Mutations in a minibinder against a DUF5615 domain-containing protein

The binder covers a surface of the Pseudonocardiales DUF5615 domain-containing protein that is formed by loops and adjoining helices, with hydrophobic patches set among charged side chains. The 82-residue binder meets it through helices 1 and 3. All structures, and every gain, loss or tie in binding, are computational estimates rather than measurements.

Target sequence: MTASLLLDEMFPHTLADTLRDKGHDVTAVLAMVELVGRDDATVLDAARAAGRCLVTENVRDFALLARYTRHAGILFVAARRWPKTRAALPRLANALHETVAAGRLPGPDDRRWLT

Starting binder: LTLKEAMEIIERFMRKQRRFYKRRRINFMKIFFAALSGKGESSEDEDEDEDEDISEEEFRAEVEQFKLNFEELLSILMKKLQ

Predicted structure:
Amino acid sequence: MTASLLLDEMFPHTLADTLRDKGHDVTAVLAMVELVGRDDATVLDAARAAGRCLVTENVRDFALLARYTRHAGILFVAARRWPKTRAALPRLANALHETVAAGRLPGPDDRRWLT
Amino acid sequence: LTLKEAMEIIERFMRKQRRFYKRRRINFMKIFFAALSGKGESSEDEDEDEDEDISEEEFRAEVEQFKLNFEELLSILMKKLQ
């Protein structure tokens, strides 16, 4: 099972490369410079328009926005539980891959935590 | 991509980074200066009271992560500059 994801700019684009190597359709905001630093509504709408589940560490702001805005799914990543150092990126990539492979990715207007 | 546009993108990135760390009660300026210096040289004693109780290990991880993302952004922007 594969998925379409948008990683917010807190994630390195090398994470997107790793997930693509696992067969996923992944884009990173950091590589889409026109989206870098844009407000949360703009980023969420870009993900929705592209049919991509948004992967984000910005839990509070997107949880609030999701109450009022349609989207293609949001997967929350707890920053303290999932470091993004070079040494930790493989573990994060594997967790994301397994979430998708197990069918646990949130669907439209749904929200979940990476576990 | 013009230089002006690249600088605007960097400013937006920094503003969002500052907001992200504020939400987590982490002093972004300490992260930023440590990343620029190449070491966590904020070994001054005045900072321990004002921050979230973040361990030195957690602080170093945040510095590395910010530095990686900032350097990636700069690399991408440099490739796009006219």

Mutations always refer to the binder, and target residues are labelled as such.

Step 1. Bottom line on R24E, E58I and E72T: poorer predicted binding than the starting design. On helix 3, E72 hydrogen-bonds to target H13, whereas the shorter threonine only rests against target H13 and L30. I58 gives up a salt bridge to target R80, although E24 on helix 1 gains a backbone hydrogen bond with that residue. The lost polar contacts may outweigh this gain, and the starting design is retained.

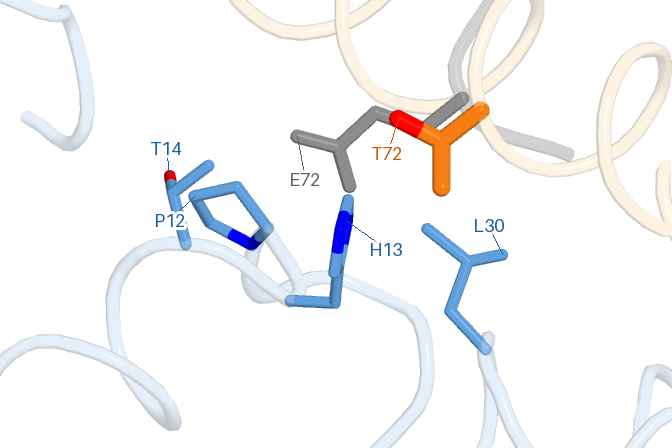
E72T near target P12, H13, T14 and L30, with the old side chain in gray, the new one in orange and target residues in blue. Only one of the repeated predictions is pictured each time, with dashes for its possible hydrogen bonds; only those that persist from model to model count as bonds in the text.

Step 2. With K16N and N69M in place, the binder is predicted to roughly match the starting design, which is kept. On helix 1, asparagine replaces the salt bridges from K16 to target E9 and D40 with a hydrogen bond to E9. On helix 3, methionine trades a hydrogen bond to the target M10 backbone for packing along target M10, F11 and P12. The added packing may offset the polar losses.

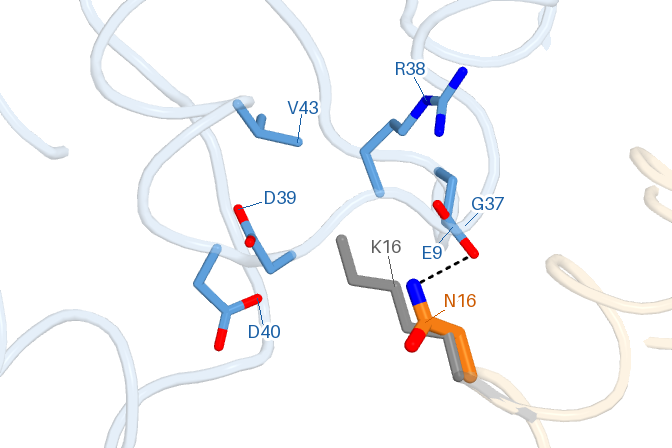
K16N beside target E9, G37, R38 and D40.

Step 3. The variant with F20Y and R23K is predicted to bind more tightly than the starting design. Tyrosine keeps the ring against target M10 and adds a hydrogen bond to target E57. Lysine preserves the salt bridge to target D61 without the arginine's close approach to the like-charged target R60. Either helix 1 change could account for the gain, and both are carried forward in the best design so far.

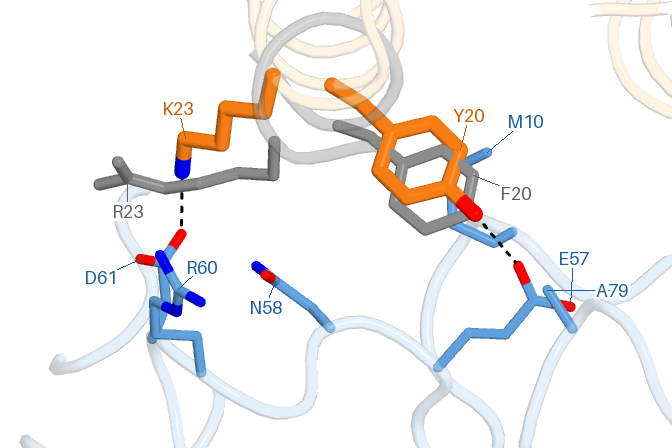
F20Y and R23K with target M10, E57, R60 and D61.

Step 4. The bottom line for E64F and E72R is weaker predicted binding. E64 and E72 hydrogen-bond to the target backbone, the former at R86 and the latter, in this design, at H13 and T14. Both replacements offer packing alone. Backbone NH groups near the start of a helix favor a carboxylate, which probably suits glutamate to these sites. The pair is dropped.

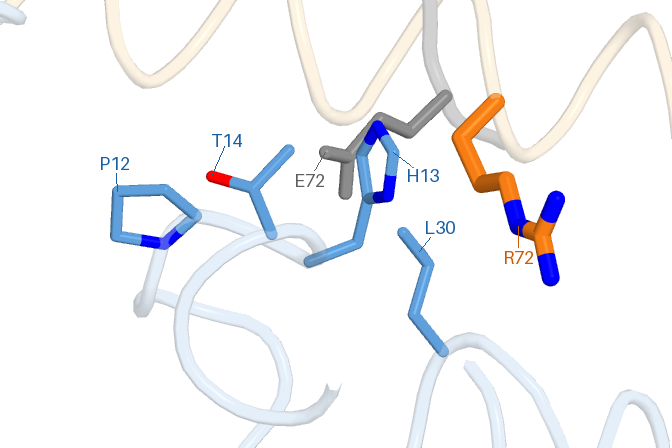
E72R next to target P12, H13, T14 and L30.

Step 5. Carrying I9T and I76F, the binder is expected to perform about as well as the best design so far, which stays unchanged. T9 on helix 1 still touches target V36 but loses V33, while F76 on helix 3 extends from target A31 to V33. Coverage of this hydrophobic patch seems to be redistributed rather than increased.

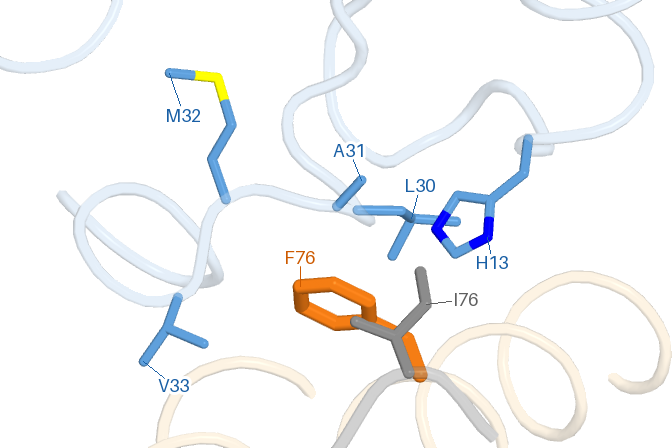
I76F near target A31 and V33.

Step 6. The K16Q, Y20P and K23P variant is predicted to bind far more loosely than the best design so far and is discarded. No reliable bound arrangement emerges, so the new contacts cannot be assessed. The original residues engage target E9, D40, E57 and D61. Proline lacks the backbone NH that a helix needs, so disruption of helix 1 is a plausible cause.

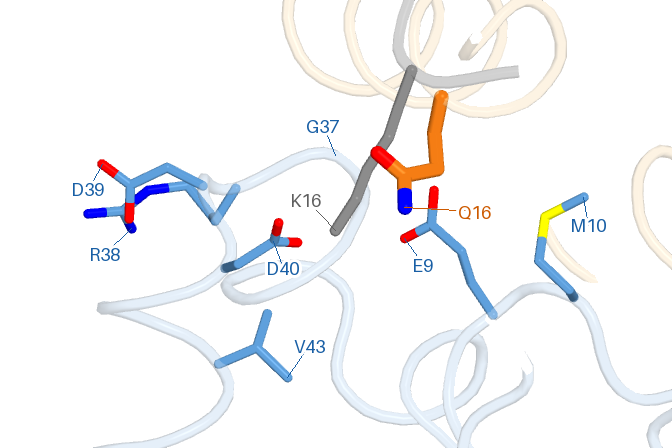
K16Q with target E9, G37, R38 and D40.

Step 7. For Q65Y and E72V, the net result is poorer predicted binding. Q65 on helix 3 hydrogen-bonds to the backbone of target K84 and T85, whereas tyrosine lies against target P12, K84 and L89. Valine cannot reproduce the bonds from E72 to target H13 and T14. Nonpolar contact appears to be a poor substitute here, and neither mutation is kept.

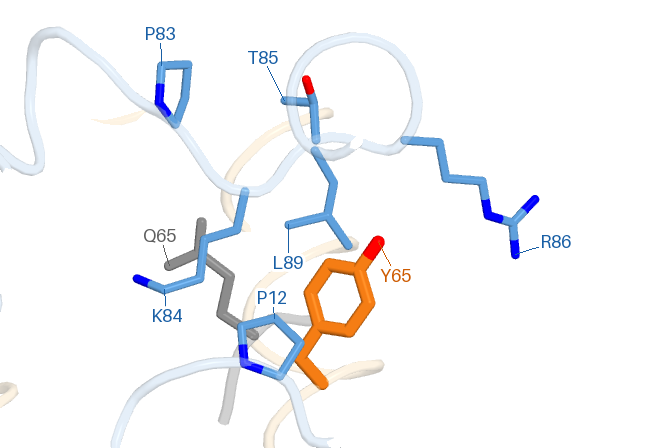
Q65Y among target P12, K84, T85 and L89.

Step 8. With K23V, L73I and L77M, the binder is predicted to fall far short of the best design so far. Valine loses the salt bridge to target D61, although binder R19 picks one up. On helix 3, I73 still meets target V36, but M77 only grazes target V33. These modest changes do not fully explain so large a drop, and the set is dropped.

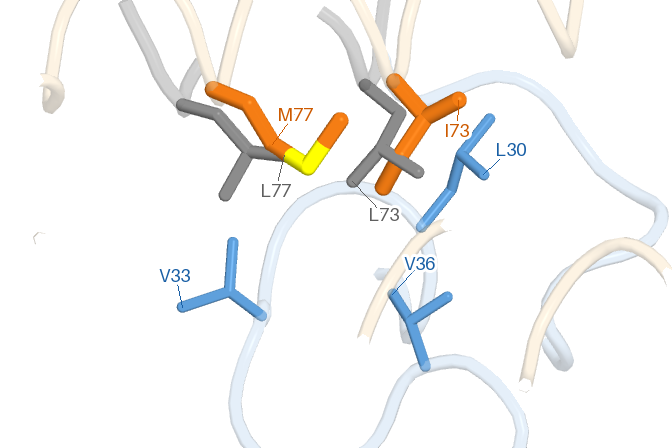
L73I and L77M facing target L30, V33 and V36.

Step 9. A variant bearing I9V, Q65M and N69Q is computed to bind much more weakly and is set aside. V9 retains the contacts with target V33 and V36. Q69 keeps the hydrogen bond to the target M10 backbone and adds one at target E9. Methionine forfeits the bonds from Q65 to the target K84 and T85 backbone, the most evident loss, though its share of the outcome is not isolated.

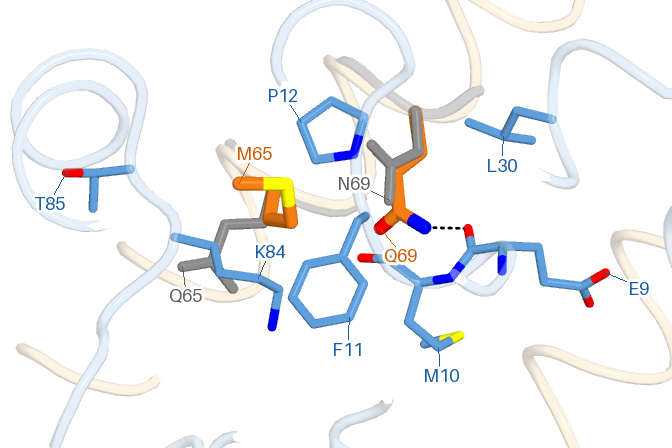
N69Q and Q65M with target E9, M10, K84 and T85.

Step 10. Bottom line on F13Y, K16E and L68F: predicted binding declines. Y13 on helix 1 covers target L30 and V36 as phenylalanine does, and F68 on helix 3 extends from target P12 to T14, R86 and L89. E16, however, loses the salt bridges to target E9 and D40 and puts negative charge beside E9. Since a neutral residue is tolerated in step 2, repulsion is a likely contributor. None is retained.

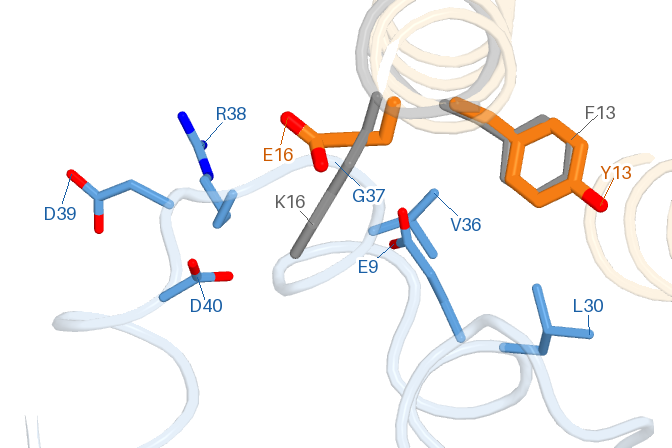
K16E and F13Y near target E9, L30, V36 and D40.

Step 11. With E72M and K80V in place, the binder is expected to underperform the best design so far. Methionine touches target H13 and L30 but lacks the glutamate's bonds to the target H13 and T14 backbone. On helix 3, valine loses the lysine's contact with target V33, perhaps for lack of reach. Either loss could matter, and both mutations are dropped.

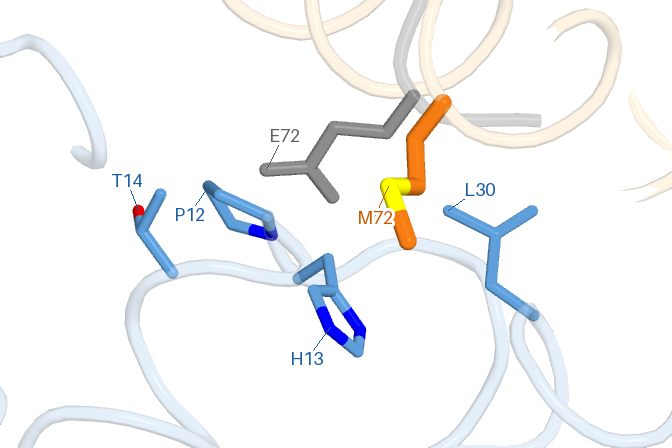
E72M beside target P12, H13, T14 and L30.

Step 12. The F13Y and A61Y variant is predicted to be on par with the best design so far and is not adopted. Y13 again preserves contact with target L30 and V36. Where A61 on helix 3 merely brushes target T85, tyrosine lies against target P83 and T85 and hydrogen-bonds to the target K84 backbone. Binder Y20 meanwhile loses its bond to target E57, possibly cancelling the gain.

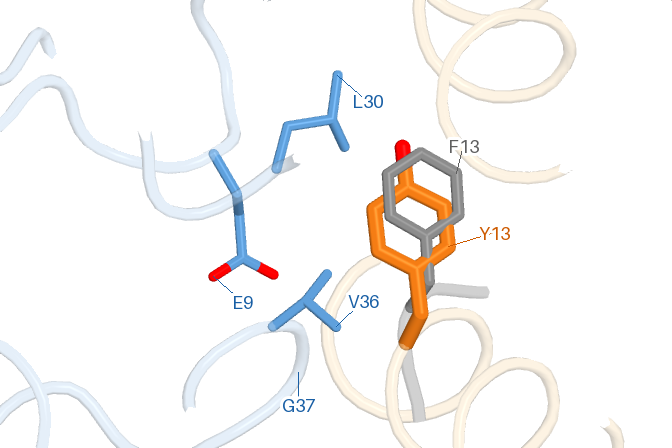
F13Y with target E9, L30, V36 and G37.

Step 13. Taken together, K23F, Q65E and E72L give much poorer predicted binding. Phenylalanine loses the salt bridge to target D61 and makes only glancing contacts. E65 pairs with the target K84 side chain but gives up the backbone hydrogen bonds, as does L72 at target H13 and T14. The drop probably reflects these accumulated losses, and the set is discarded.

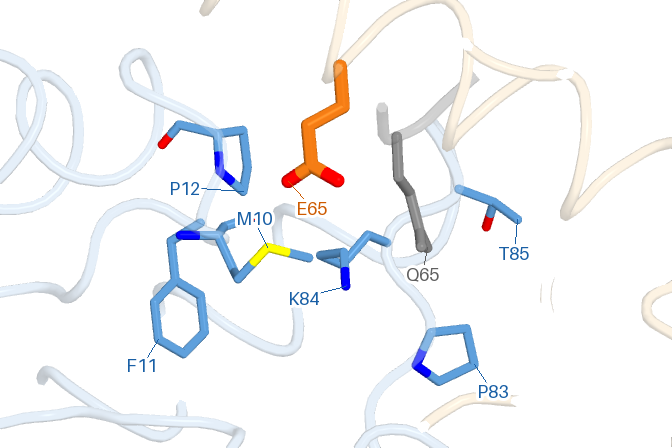
Q65E near target P12, K84 and T85.

Step 14. With Q65Y and N69V, the binder is predicted to trail the best design so far. Tyrosine exchanges the bonds to target K84 and T85 for wider packing and a bond to the target M10 backbone, which valine no longer makes. As in step 7, binder E64 also loses its hold on target T85 and R86, suggesting that a ring at position 65 unsettles its neighbor. The pair is not kept.

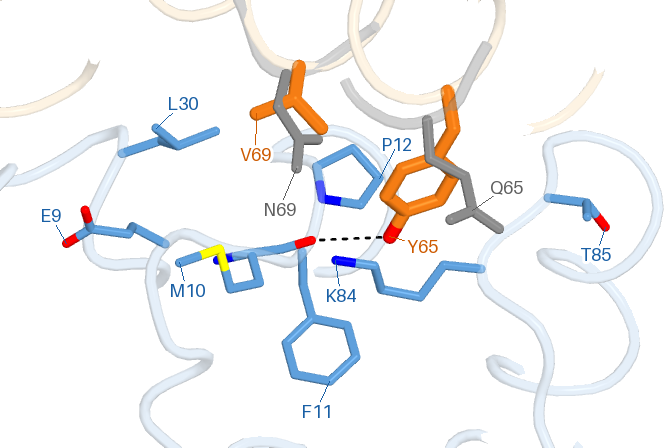
Q65Y and N69V with target M10, P12, K84 and T85.

Step 15. The L68M and N69F variant is modelled as a far looser binder and is dropped. M68 reaches beyond target P12 to R86 and L89. F69 contacts target M10, F11, P12 and K84 but cannot hydrogen-bond to the M10 backbone. Methionine loses the same bond in step 2 without a net penalty, so the rigid ring may fit poorly, although L68M could also contribute.

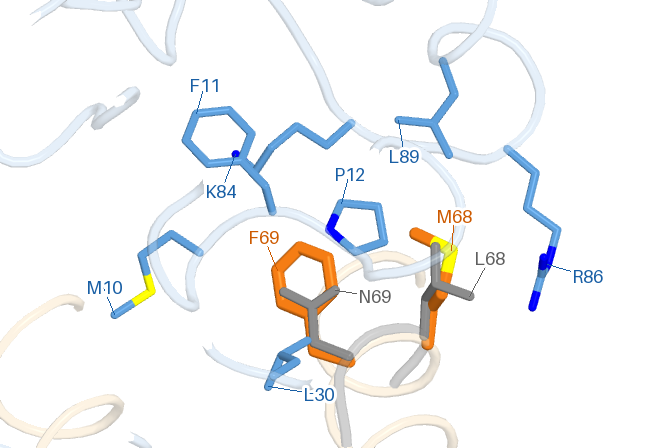
N69F and L68M among target M10, F11, P12, R86 and L89.

Step 16. The bottom line for E64D, E72K and K80R is reduced predicted binding. Aspartate keeps the charge but is apparently too short to hold target T85 and R86. K72 lacks the bonds to the target H13 and T14 backbone, and R80 only skims target V33. All three positions lose contact, and none of the mutations is carried forward.

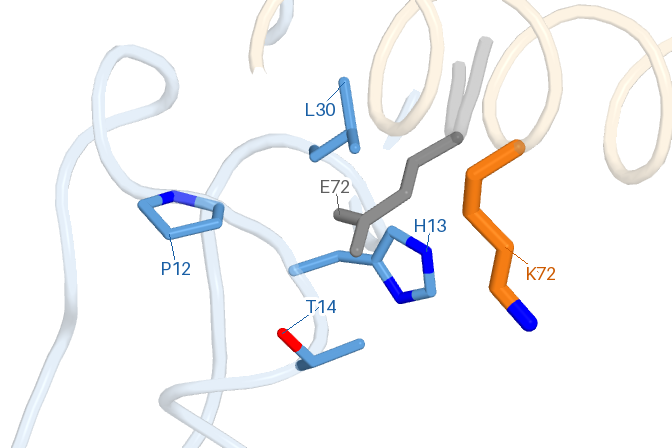
E72K next to target P12, H13, T14 and L30.

Step 17. With Y20R and K80Q in place, the binder is computed to underperform the best design so far, which stands. Arginine forms salt bridges with target D8 and D40 and still touches target M10, but loses the hydrogen bond to target E57. Q80 hardly reaches target V33. The new charge pairs appear not to make up for the missing ring or the weakened contact with target V33.

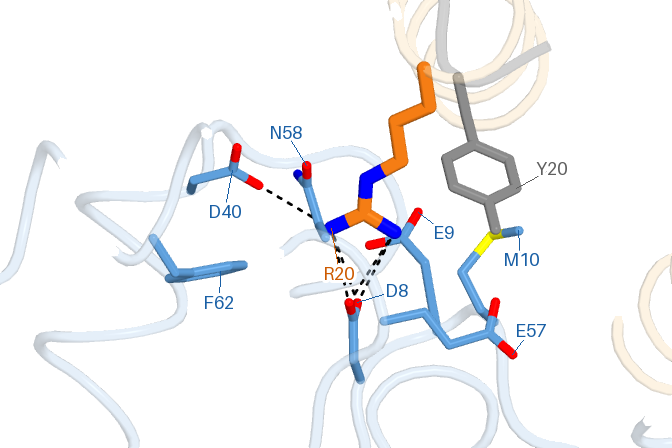
Y20R with target D8, M10, D40 and E57.

Step 18. The variant with Q17L and Y20L is expected to bind more loosely and is not retained. Both helix 1 leucines contact target M10, like the residues they replace, but L20 has no hydroxyl for target E57. Together with step 17, this suggests a preference for an aromatic ring at position 20, although neither step isolates it.

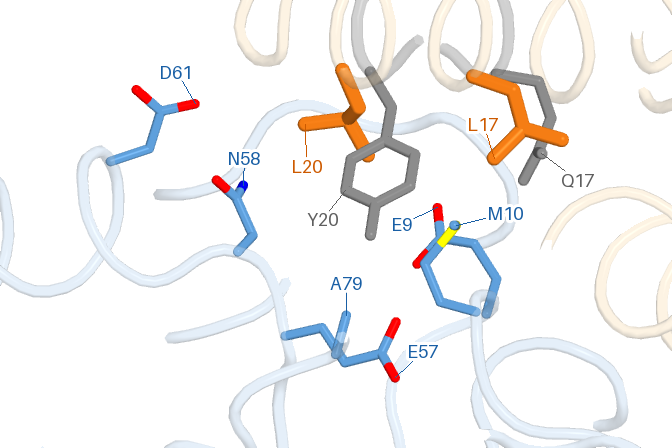
Y20L and Q17L near target M10, E57 and N58.

Step 19. Bottom line on I9V, E58D and N69R: improved predicted binding, and all three are kept. V9 holds target V36 but loses V33, and position 58 has no lasting target contact before or after. R69 shifts the backbone hydrogen bond from target M10 to E9, retains contact with target L30, and lays its long chain along target M10, F11 and P12. This pairing of polar and nonpolar contact is the likeliest source of the gain, though it is not tested alone.

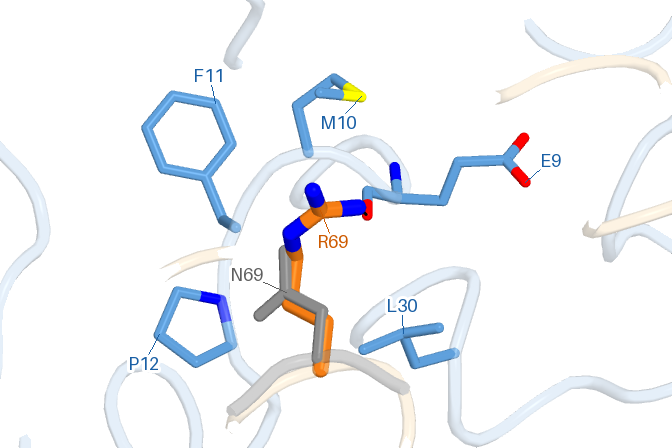
N69R with target E9, M10, F11, P12 and L30.

The best design overall carries I9V, F20Y, R23K, E58D and N69R. It is predicted to bind better than the starting design, with a confidently modelled interface.

Final binder: LTLKEAMEVIERFMRKQRRYYKKRRINFMKIFFAALSGKGESSEDEDEDEDEDISEEDFRAEVEQFKLRFEELLSILMKKLQ

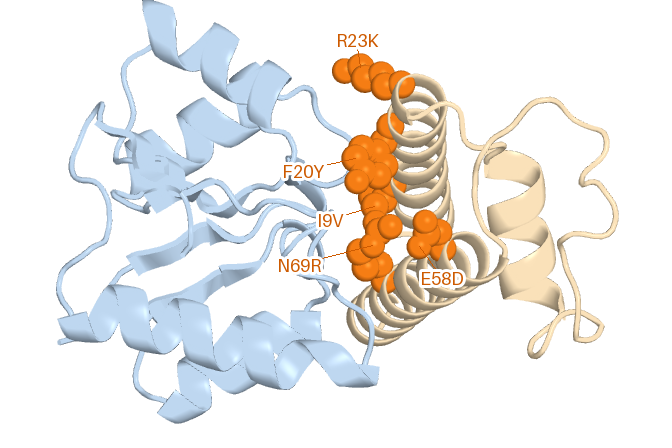
The final complex, with the target in pale blue, the binder in pale orange and side chains that differ from the start as orange spheres.

On helix 3, the predictions favor polar side chains that reach the target backbone: E64 at target R86, Q65 at target K84 and T85, and E72 at target H13 and T14. Every variant replacing one of these fares worse, though always with other mutations present. Position 69 does best with arginine, which combines packing and hydrogen bonding along the loop from target E9 to P12.

On helix 1, the predictions favor tyrosine at position 20 for target M10 and E57, and lysine at position 23 for target D61. K16 suits the acidic target E9 and D40, although asparagine is tolerated in one combination. Binder V9, F13, L73, I76, L77 and the long chain of K80 supply nonpolar cover for target L30, A31, V33 and V36, and L68 does so for target P12. The computed results argue against prolines in helix 1, negative charge at position 16, and trading the hydrogen bonds at positions 64, 65 and 72 for hydrophobic bulk.